Student: How does a nanobody grip a surface where oily and aromatic side chains lie among charged ones? Covering the former sheds water favorably, but burying a charge without a partner is costly. That is the problem at this site on metalloproteinase inhibitor 2-like isoform X1, from Syngnathinae.

The target, possibly one domain of the protein, is: MSWFMKSCTLPLVLLCMWQLQEGAQACSCLRMHPQTLICQADVIIKAKVVAEKYEGEYNNTIKYDIDQTMTFKGPERIFHTVYTQSSSARCGRTLTIGTEYFIAGLLNSEGLLRISLCDYVGPWEVVRAGQLSLVQRYMRNCDCDISYCAAFSCDMSNPTGCLFADWLPFDLICTKRRDGSCAWYKAPVLAK

The starting nanobody is: EVQLVESGGGLVQPGGSLRLSCAASGFTGDALFNAWFRQAPGKEREGVSGINWRNGKTYYADSVKGRFTISSDNAKNTVYLQMNSLRPEDTAVYYCARLGAAGDGSGDQLLEWYWGKGTLVTVSS

Co-folded model of the target and the binder:
């Protein structure tokens, strides 16, 4: 904030710079439509969290032991662990032991399942009750690309297809028209 | 028949104010988002302001933030743009646009951008 920095004296300038550095270490996700998160996920499962262990240098990683009970997407194997950063400032997504989760995560080069605050992860009962039918629609529409636009800063002179901007609600589905082009759809049953 | 009809454009001096109106008719489904776009001579059309019908949240381009205010009257199906502290660079044709559905509504509703004809705003001494 420009006015905030103009009022700083030298000791307050150092404090303001420290605050800006602290804010720069906070987790910052690209604002992505849920359909993109679902389509880009390597693995989508339902799993119960059974244990946690802090690992790595300075305990920077949490390893969750999980009991996978359903597979929605992924390789033909069962995952026994999910990894995340231990700090939310590094986009770690903590889970509650004993809770079942819907987990859409990414595989790293070693084949390990990882999640972050930027991934589609939530308690199973919340997802099942309010989101699951929409998520299943997303999974069937991964042949449509969603284009991203920050606010009104991109070319909006002839918007076509699935242009996503921060003013658009998340509960739309990008799906194909009869002519094969992609478009935003609002399904009456899925509107939540 | 789907229509968006803009009004309230005109000639105004720098520092002055104008209020644009956009009356919507003929839509069969709920509006999702209403917006104002503008196009100055020799430039691409750009977004100015928008309002989400579901939650009332408003959005502004950086160039107009603090000077322009978007609002809606849902009972009249009308969106307004209050333009204050006008500058010569605000000179443009202003278009009302609506992202909404006008289809049969029996299943998934196709969402399209619908456009008005535009209203000219000139800011000049």
């Amino acid at each position: 904030m420009s006015w905030f920095m103009k009022s700083c004296t030298l000791p307050l300038v150092l404090l303001c710079m420290w605050q800006l550095q602290e804010g720069a270490q906070a987790c910052s996700c690209l604002r992505m439509h849920p359909q993109t998160l679902i389509c880009q996920a390597d693995v989508i499962i339902k799993a119960k969290v059974v244990a946690e262990k802090y690992e790595g240098e300075y305990n920077n990683t949490i390893k969750y032991d999980i009991d996978q009970t359903m597979t929605f997407k992924g390789p033909e194997r069962i995952f026994h662990t999910v990894y995340t950063q231990s700090s939310s400032a590094r986009c770690g997504r903590t889970l509650t032991i004993g809770t079942e989760y819907f987990i859409a995560g990414l595989l790293n080069s070693e084949g390990l399942l990882r999640i972050s605050l930027c991934d589609y992860v939530g308690p199973w009962e919340v997802v099942r009750a309010g989101q699951l039918s929409l998520v299943q629609r997303y999974m069937r529409n991964c042949d449509c690309d969603i284009s991203y636009c920050a606010a009104f800063s991109c070319d909006m002179s002839n918007p076509t297809g699935c242009l996503f901007a921060d003013w658009l609600p998340f509960d739309l589905i990008c799906t194909k028209r009869r002519d094969g082009s992609c478009a935003w759809y609002k399904a009456p049953v899925l509107a939540k | 028949e789907v229509q968006l009809v803009e009004s309230g454009g005109g000639l105004v001096q720098p520092g002055g104010s104008l209020r644009l109106s956009c009356a919507a008719s003929g839509f069969t489904g709920d509006a999702l988002f209403n917006a104002w776009f503008r196009q100055a001579p020799g430039k691409e059309r750009e977004g100015v302001s928008g309002i989400n019908w579901r939650n009332g949240k408003t959005y502004y381009a950086d160039s107009v933030k603090g000077r322009f205010t978007i609002s809606s009257d849902n009972a009249k199906n009308t969106v307004y743009l209050q333009m204050n502290s006008l500058r010569p660079e605000d000179t443009a044709v202003y278009y009302c646009a609506r992202l909404g559905a006008a289809g049969d509504g029996s299943g998934d509703q196709l969402l399209e951008w619908y456009w008005g004809k535009g209203t000219l705003v000139t800011v000049s001494s």

Tutor: We can take it step by step, comparing each variant with the incumbent, the best design so far. Every structure and outcome here comes from a computer prediction of the interface, with nothing measured in a lab. Numbering runs sequentially along each chain and follows no antibody scheme.

Student: What does F33W do, in the binder's CDR1?

Tutor: It is expected to give a weaker binder, so the starting design stays. F33 rests against target F152 and W167, whereas the tryptophan variant cannot be placed with confidence. The larger ring may not fit, but there is no reliable structure to show that.

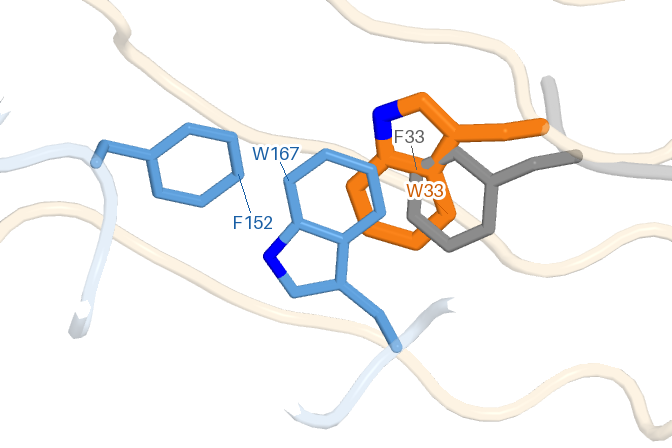
F33W beside target F152 and W167, with the old side chain gray, the new one orange and target residues blue. Dashes in these pictures mark polar contacts in a single prediction; the text follows the consensus of the predictions, so the two can differ.

Student: And R54W/Y59L, in CDR2?

Tutor: Predicted binding is about the same, and neither swap is kept. Binder R54 sits near the like charge of target K186; tryptophan removes that pairing but finds no lasting contact. Leucine at 59 covers target F152 and W167 as tyrosine does, and binder N52 gains a hydrogen bond to the W167 backbone. The swaps could each be neutral, or could cancel.

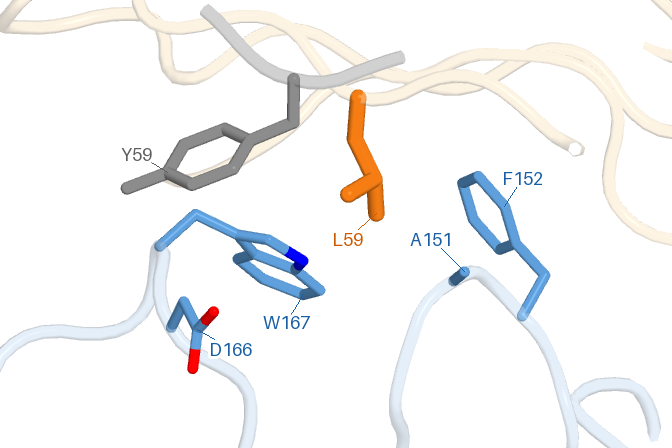
Y59L with target A151, F152, D166 and W167.

Student: What about W53T, in the same loop?

Tutor: No real change in binding is expected, and the incumbent stands. Neither side chain engages the target consistently, which probably explains why so large a ring can go unnoticed.

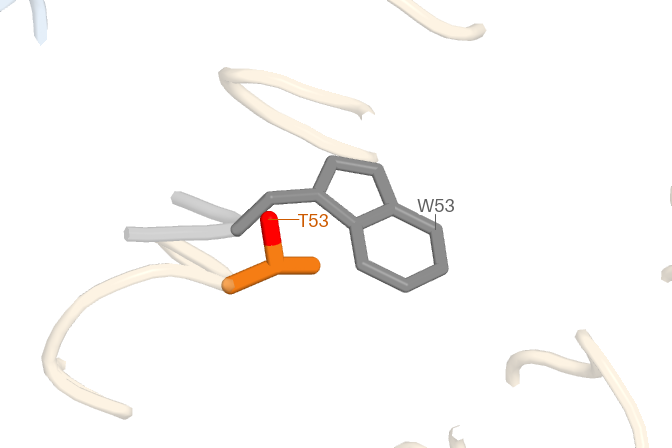
W53T, with no target residue near enough to draw.

Student: How does L111F fare, in CDR3?

Tutor: It comes out level in predicted strength, so leucine stays. Binder L111 lies against target L172 and W184, and its backbone hydrogen-bonds to that of W184. Phenylalanine keeps all this and reaches target K186, while binder D108 loses its packing against target Y185. There seems to be room for a ring, but little reward.

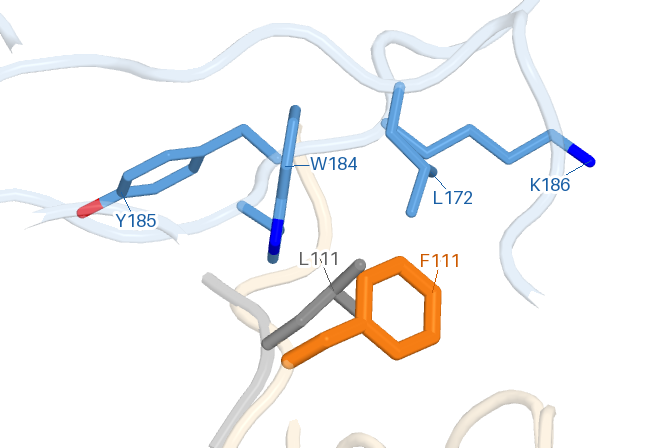
L111F among target L172, W184, Y185 and K186.

Student: What happens with F33R/Q109Y?

Tutor: This variant is expected to be a much weaker binder and is dropped. In the incumbent, F33 meets target F152 and W167, and Q109 pairs its backbone with that of target K186. The variant has no trustworthy modelled arrangement. Putting a charge against the aromatic patch is a plausible cost, but the tyrosine could contribute too.

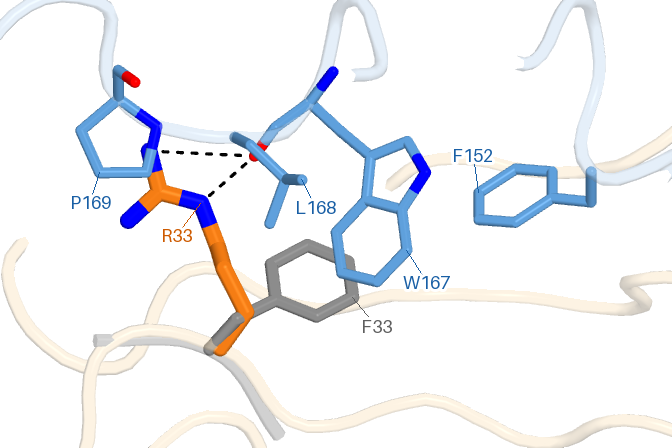
F33R with target F152, W167, L168 and P169.

Student: And G107R, in CDR3?

Tutor: Expected binding hardly moves, so glycine remains. It only grazes target K186 and P188, and arginine merely brushes P188. The salt bridge from binder E112 to target R177 disappears without an evident penalty, suggesting that it contributes little.

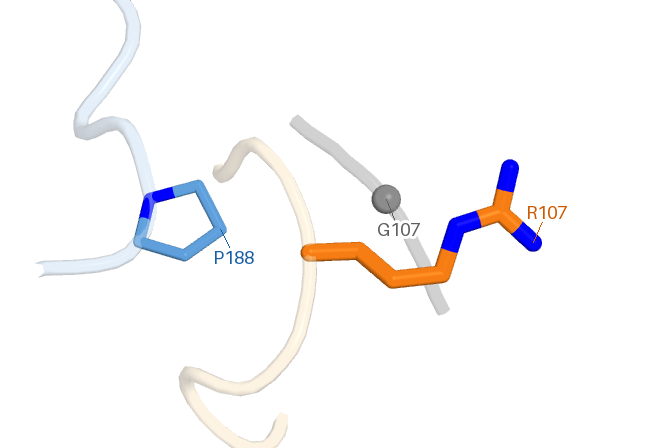
G107R near target P188.

Student: What comes of N52R/S106D?

Tutor: The pair is expected to make a stronger binder, and this becomes the incumbent. In CDR2, N52 only skims target W167, while arginine packs against it. In CDR3, S106 has no regular partner, and aspartate lightly touches target P188. Binder D30 also settles against target K186, its salt-bridge partner. Arginine's long chain and flat, positive tip suit a tryptophan ring, which may explain the gain, but neither swap is tested alone.

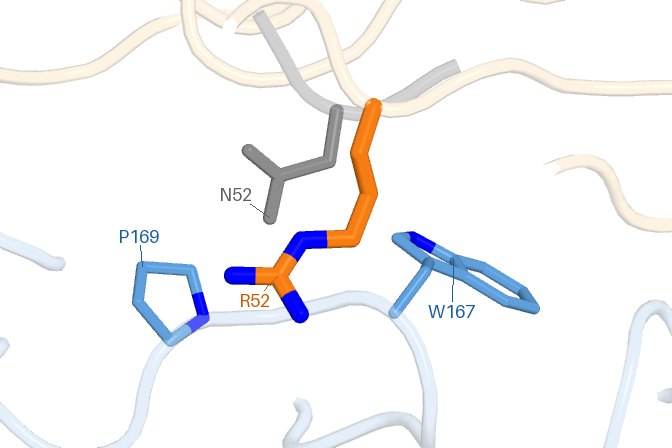
N52R beside target W167 and P169.

Student: On that new incumbent, what does D108A/L111F do?

Tutor: A weaker binder is expected, and both swaps are discarded. Alanine at CDR3 position 108 still touches target Y185 but cannot form aspartate's salt bridge with target R137. F111 keeps leucine's contacts. Binder R52 and L99 gain contacts with target W167, while binder D30 lets go of target K186 and binder L32 leaves target L172. Since L111F alone is neutral on the starting design, D108A is the likelier cause.

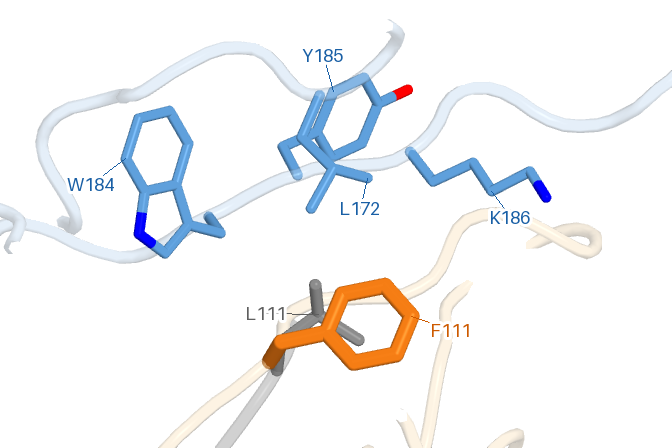
L111F in this pair, with target L172, W184, Y185 and K186.

Student: What about D108K?

Tutor: That is expected to be a far weaker binder, so the incumbent holds. Aspartate pairs with target R137 and lies against Y185; lysine holds on to neither, plausibly because R137 repels it. The binder also shifts, with G47, Q109 and W115 picking up target F152, Y185 and M156 respectively. Meanwhile binder D30 and L32 again lose target K186 and L172.

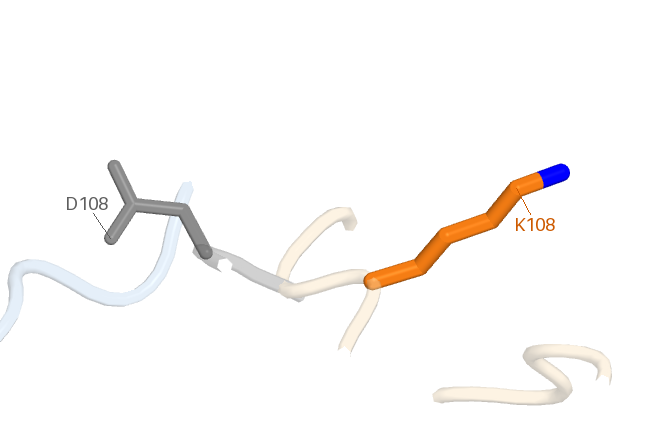
D108K, with the old binder laid onto the new pose and no target residue close enough to draw.

Student: How does the step with Y59F/L110G turn out?

Tutor: It is rejected, as the expected result is a much weaker binder. F59 retains tyrosine's contacts with target F152 and W167. In CDR3, L110 leans on target Y185, whereas glycine only brushes that strand and R177. Binder D108 loses both target R137 and Y185, and binder D30 packs less against target K186, though binder W115 gains target M156. Glycine may loosen the loop that presents D108, but its effect is not separated from that of Y59F.

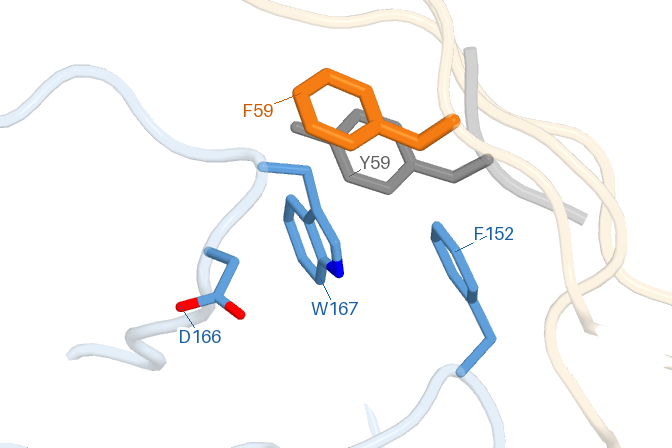
Y59F with target F152, D166 and W167.

Student: And L111V?

Tutor: The prediction is essentially a tie, and leucine is retained. Valine gives up side-chain contact with target L172 and K186, stays against W184 and adds Y185. The backbone hydrogen bond to W184 survives, as it does with phenylalanine, so it may matter more than the exact hydrophobic shape. Binder E112 again loses its bridge to target R177 at no apparent cost.

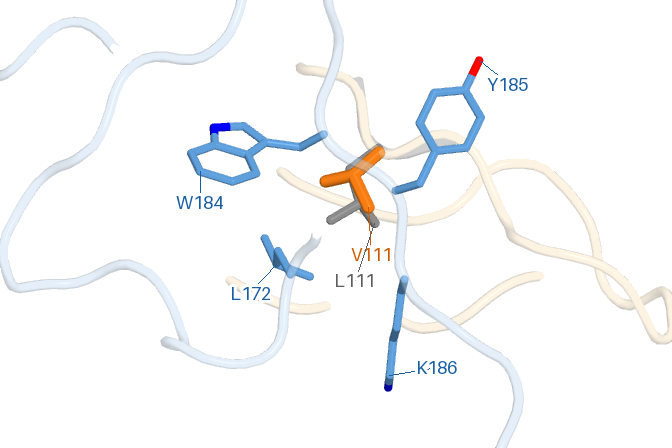
L111V among target L172, W184, Y185 and K186.

Student: What does F33S do?

Tutor: Serine is expected to make a weaker binder, so phenylalanine stays. It still touches target W167 and hydrogen-bonds to its backbone, but loses F152. Binder R52 gains hydrogen bonds to the target backbone at D166 and L168, as does binder Y59 at D166, while binder D30 stops packing against target K186. The added polar contacts apparently cannot replace a ring that spans both aromatics.

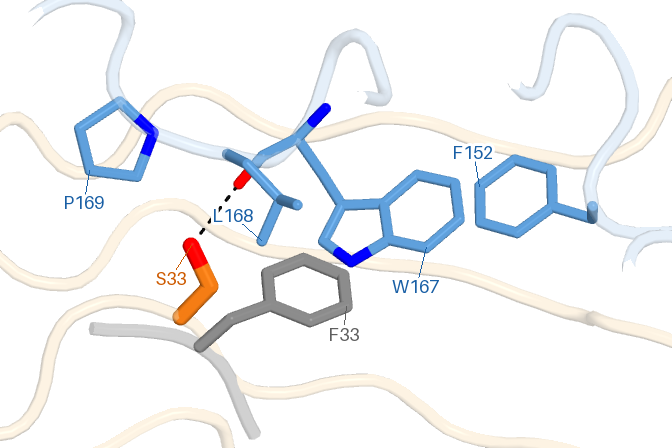
F33S with target F152, W167, L168 and P169.

Student: What is the outcome of D30S/D108E?

Tutor: It is expected to be a weaker binder and is not carried forward. In CDR1, S30 still lies against target K186, but a hydrogen bond replaces the salt bridge. E108 preserves the bridge to target R137 and packs against both R137 and Y185. The cost might be the lost charge at 30, the longer acid at 108, or both; the contacts cannot decide.

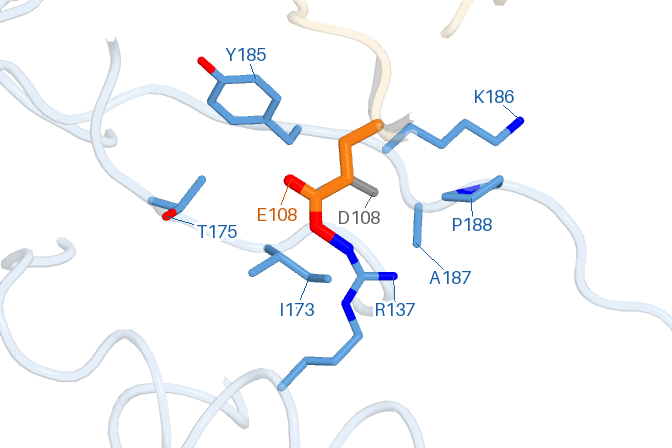
D108E with nearby target residues including R137, Y185 and K186.

Student: How about L99F, in CDR3?

Tutor: A stronger binder is expected, and it takes over as incumbent. Leucine scarcely reaches target L168, while phenylalanine packs against W167, L168 and W184. The larger ring probably fills an underused hydrophobic space. Binder framework residue F37 also gains target S153. The improvement comes even though binder L32 leaves target L172, binder L111 leaves target K186, and binder E112 loses its bridge to target R177.

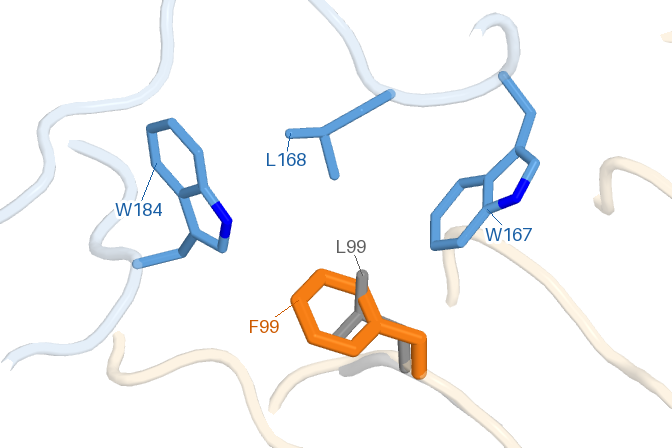
L99F with target W167, L168 and W184.

Student: With F99 in place, what does D108I do?

Tutor: It is expected to yield a far weaker binder, so aspartate stays. Isoleucine keeps the contact with target Y185 but offers R137 no countercharge. Elsewhere, binder L32 regains target L172, and binder F37 trades target S153 for M156. As with alanine, packing alone seems a poor substitute for the salt bridge.

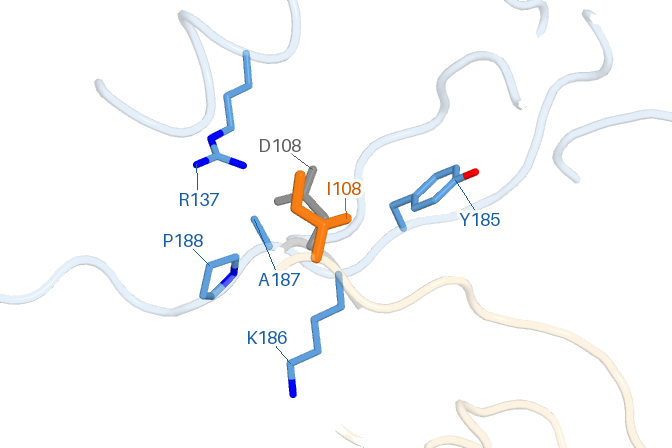
D108I with target R137, Y185, K186, A187 and P188.

Student: Which design is best overall?

Tutor: The one carrying N52R/L99F/S106D. It is expected to be a much stronger binder than the starting nanobody, and its interface is modelled with confidence.

Its sequence is: EVQLVESGGGLVQPGGSLRLSCAASGFTGDALFNAWFRQAPGKEREGVSGIRWRNGKTYYADSVKGRFTISSDNAKNTVYLQMNSLRPEDTAVYYCARFGAAGDGDGDQLLEWYWGKGTLVTVSS

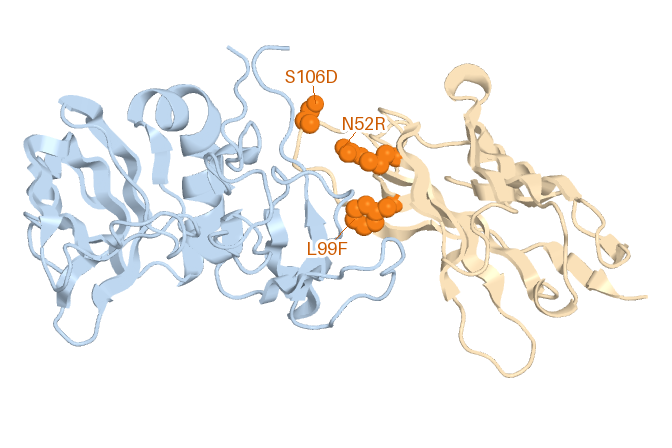
The whole final complex, with the target pale blue, the binder pale orange and the side chains changed by N52R/L99F/S106D as orange spheres.

Student: So what does this target want from a binder?

Tutor: The predictions favor close packing around target W167. Binder F33 and Y59 cover it together with target F152, binder R52 and W113 lie against it, and binder F99 extends the cover to target L168 and W184. Phenylalanine is the preferred side chain of those tried at both 33 and 99. Arginine at 52 is supported only in company with aspartate at 106.

They also favor CDR3 running along the target's backbone, with binder Q109 and L111 hydrogen-bonded to target K186 and W184, and binder L110 against target Y185. Position 111 accepts leucine, valine or phenylalanine. An acid at binder 108, facing target R137, is the best-supported charge preference. Binder D30 facing target K186 may help too, while the bridge from binder E112 looks dispensable.

What they disfavor is a positive or hydrophobic residue at binder 108, a bulkier ring or small polar residue at 33 and, less certainly, arginine at 33 or glycine at 110. Swaps at binder positions that hardly meet the target, such as 53 and 107, bring no predicted gain.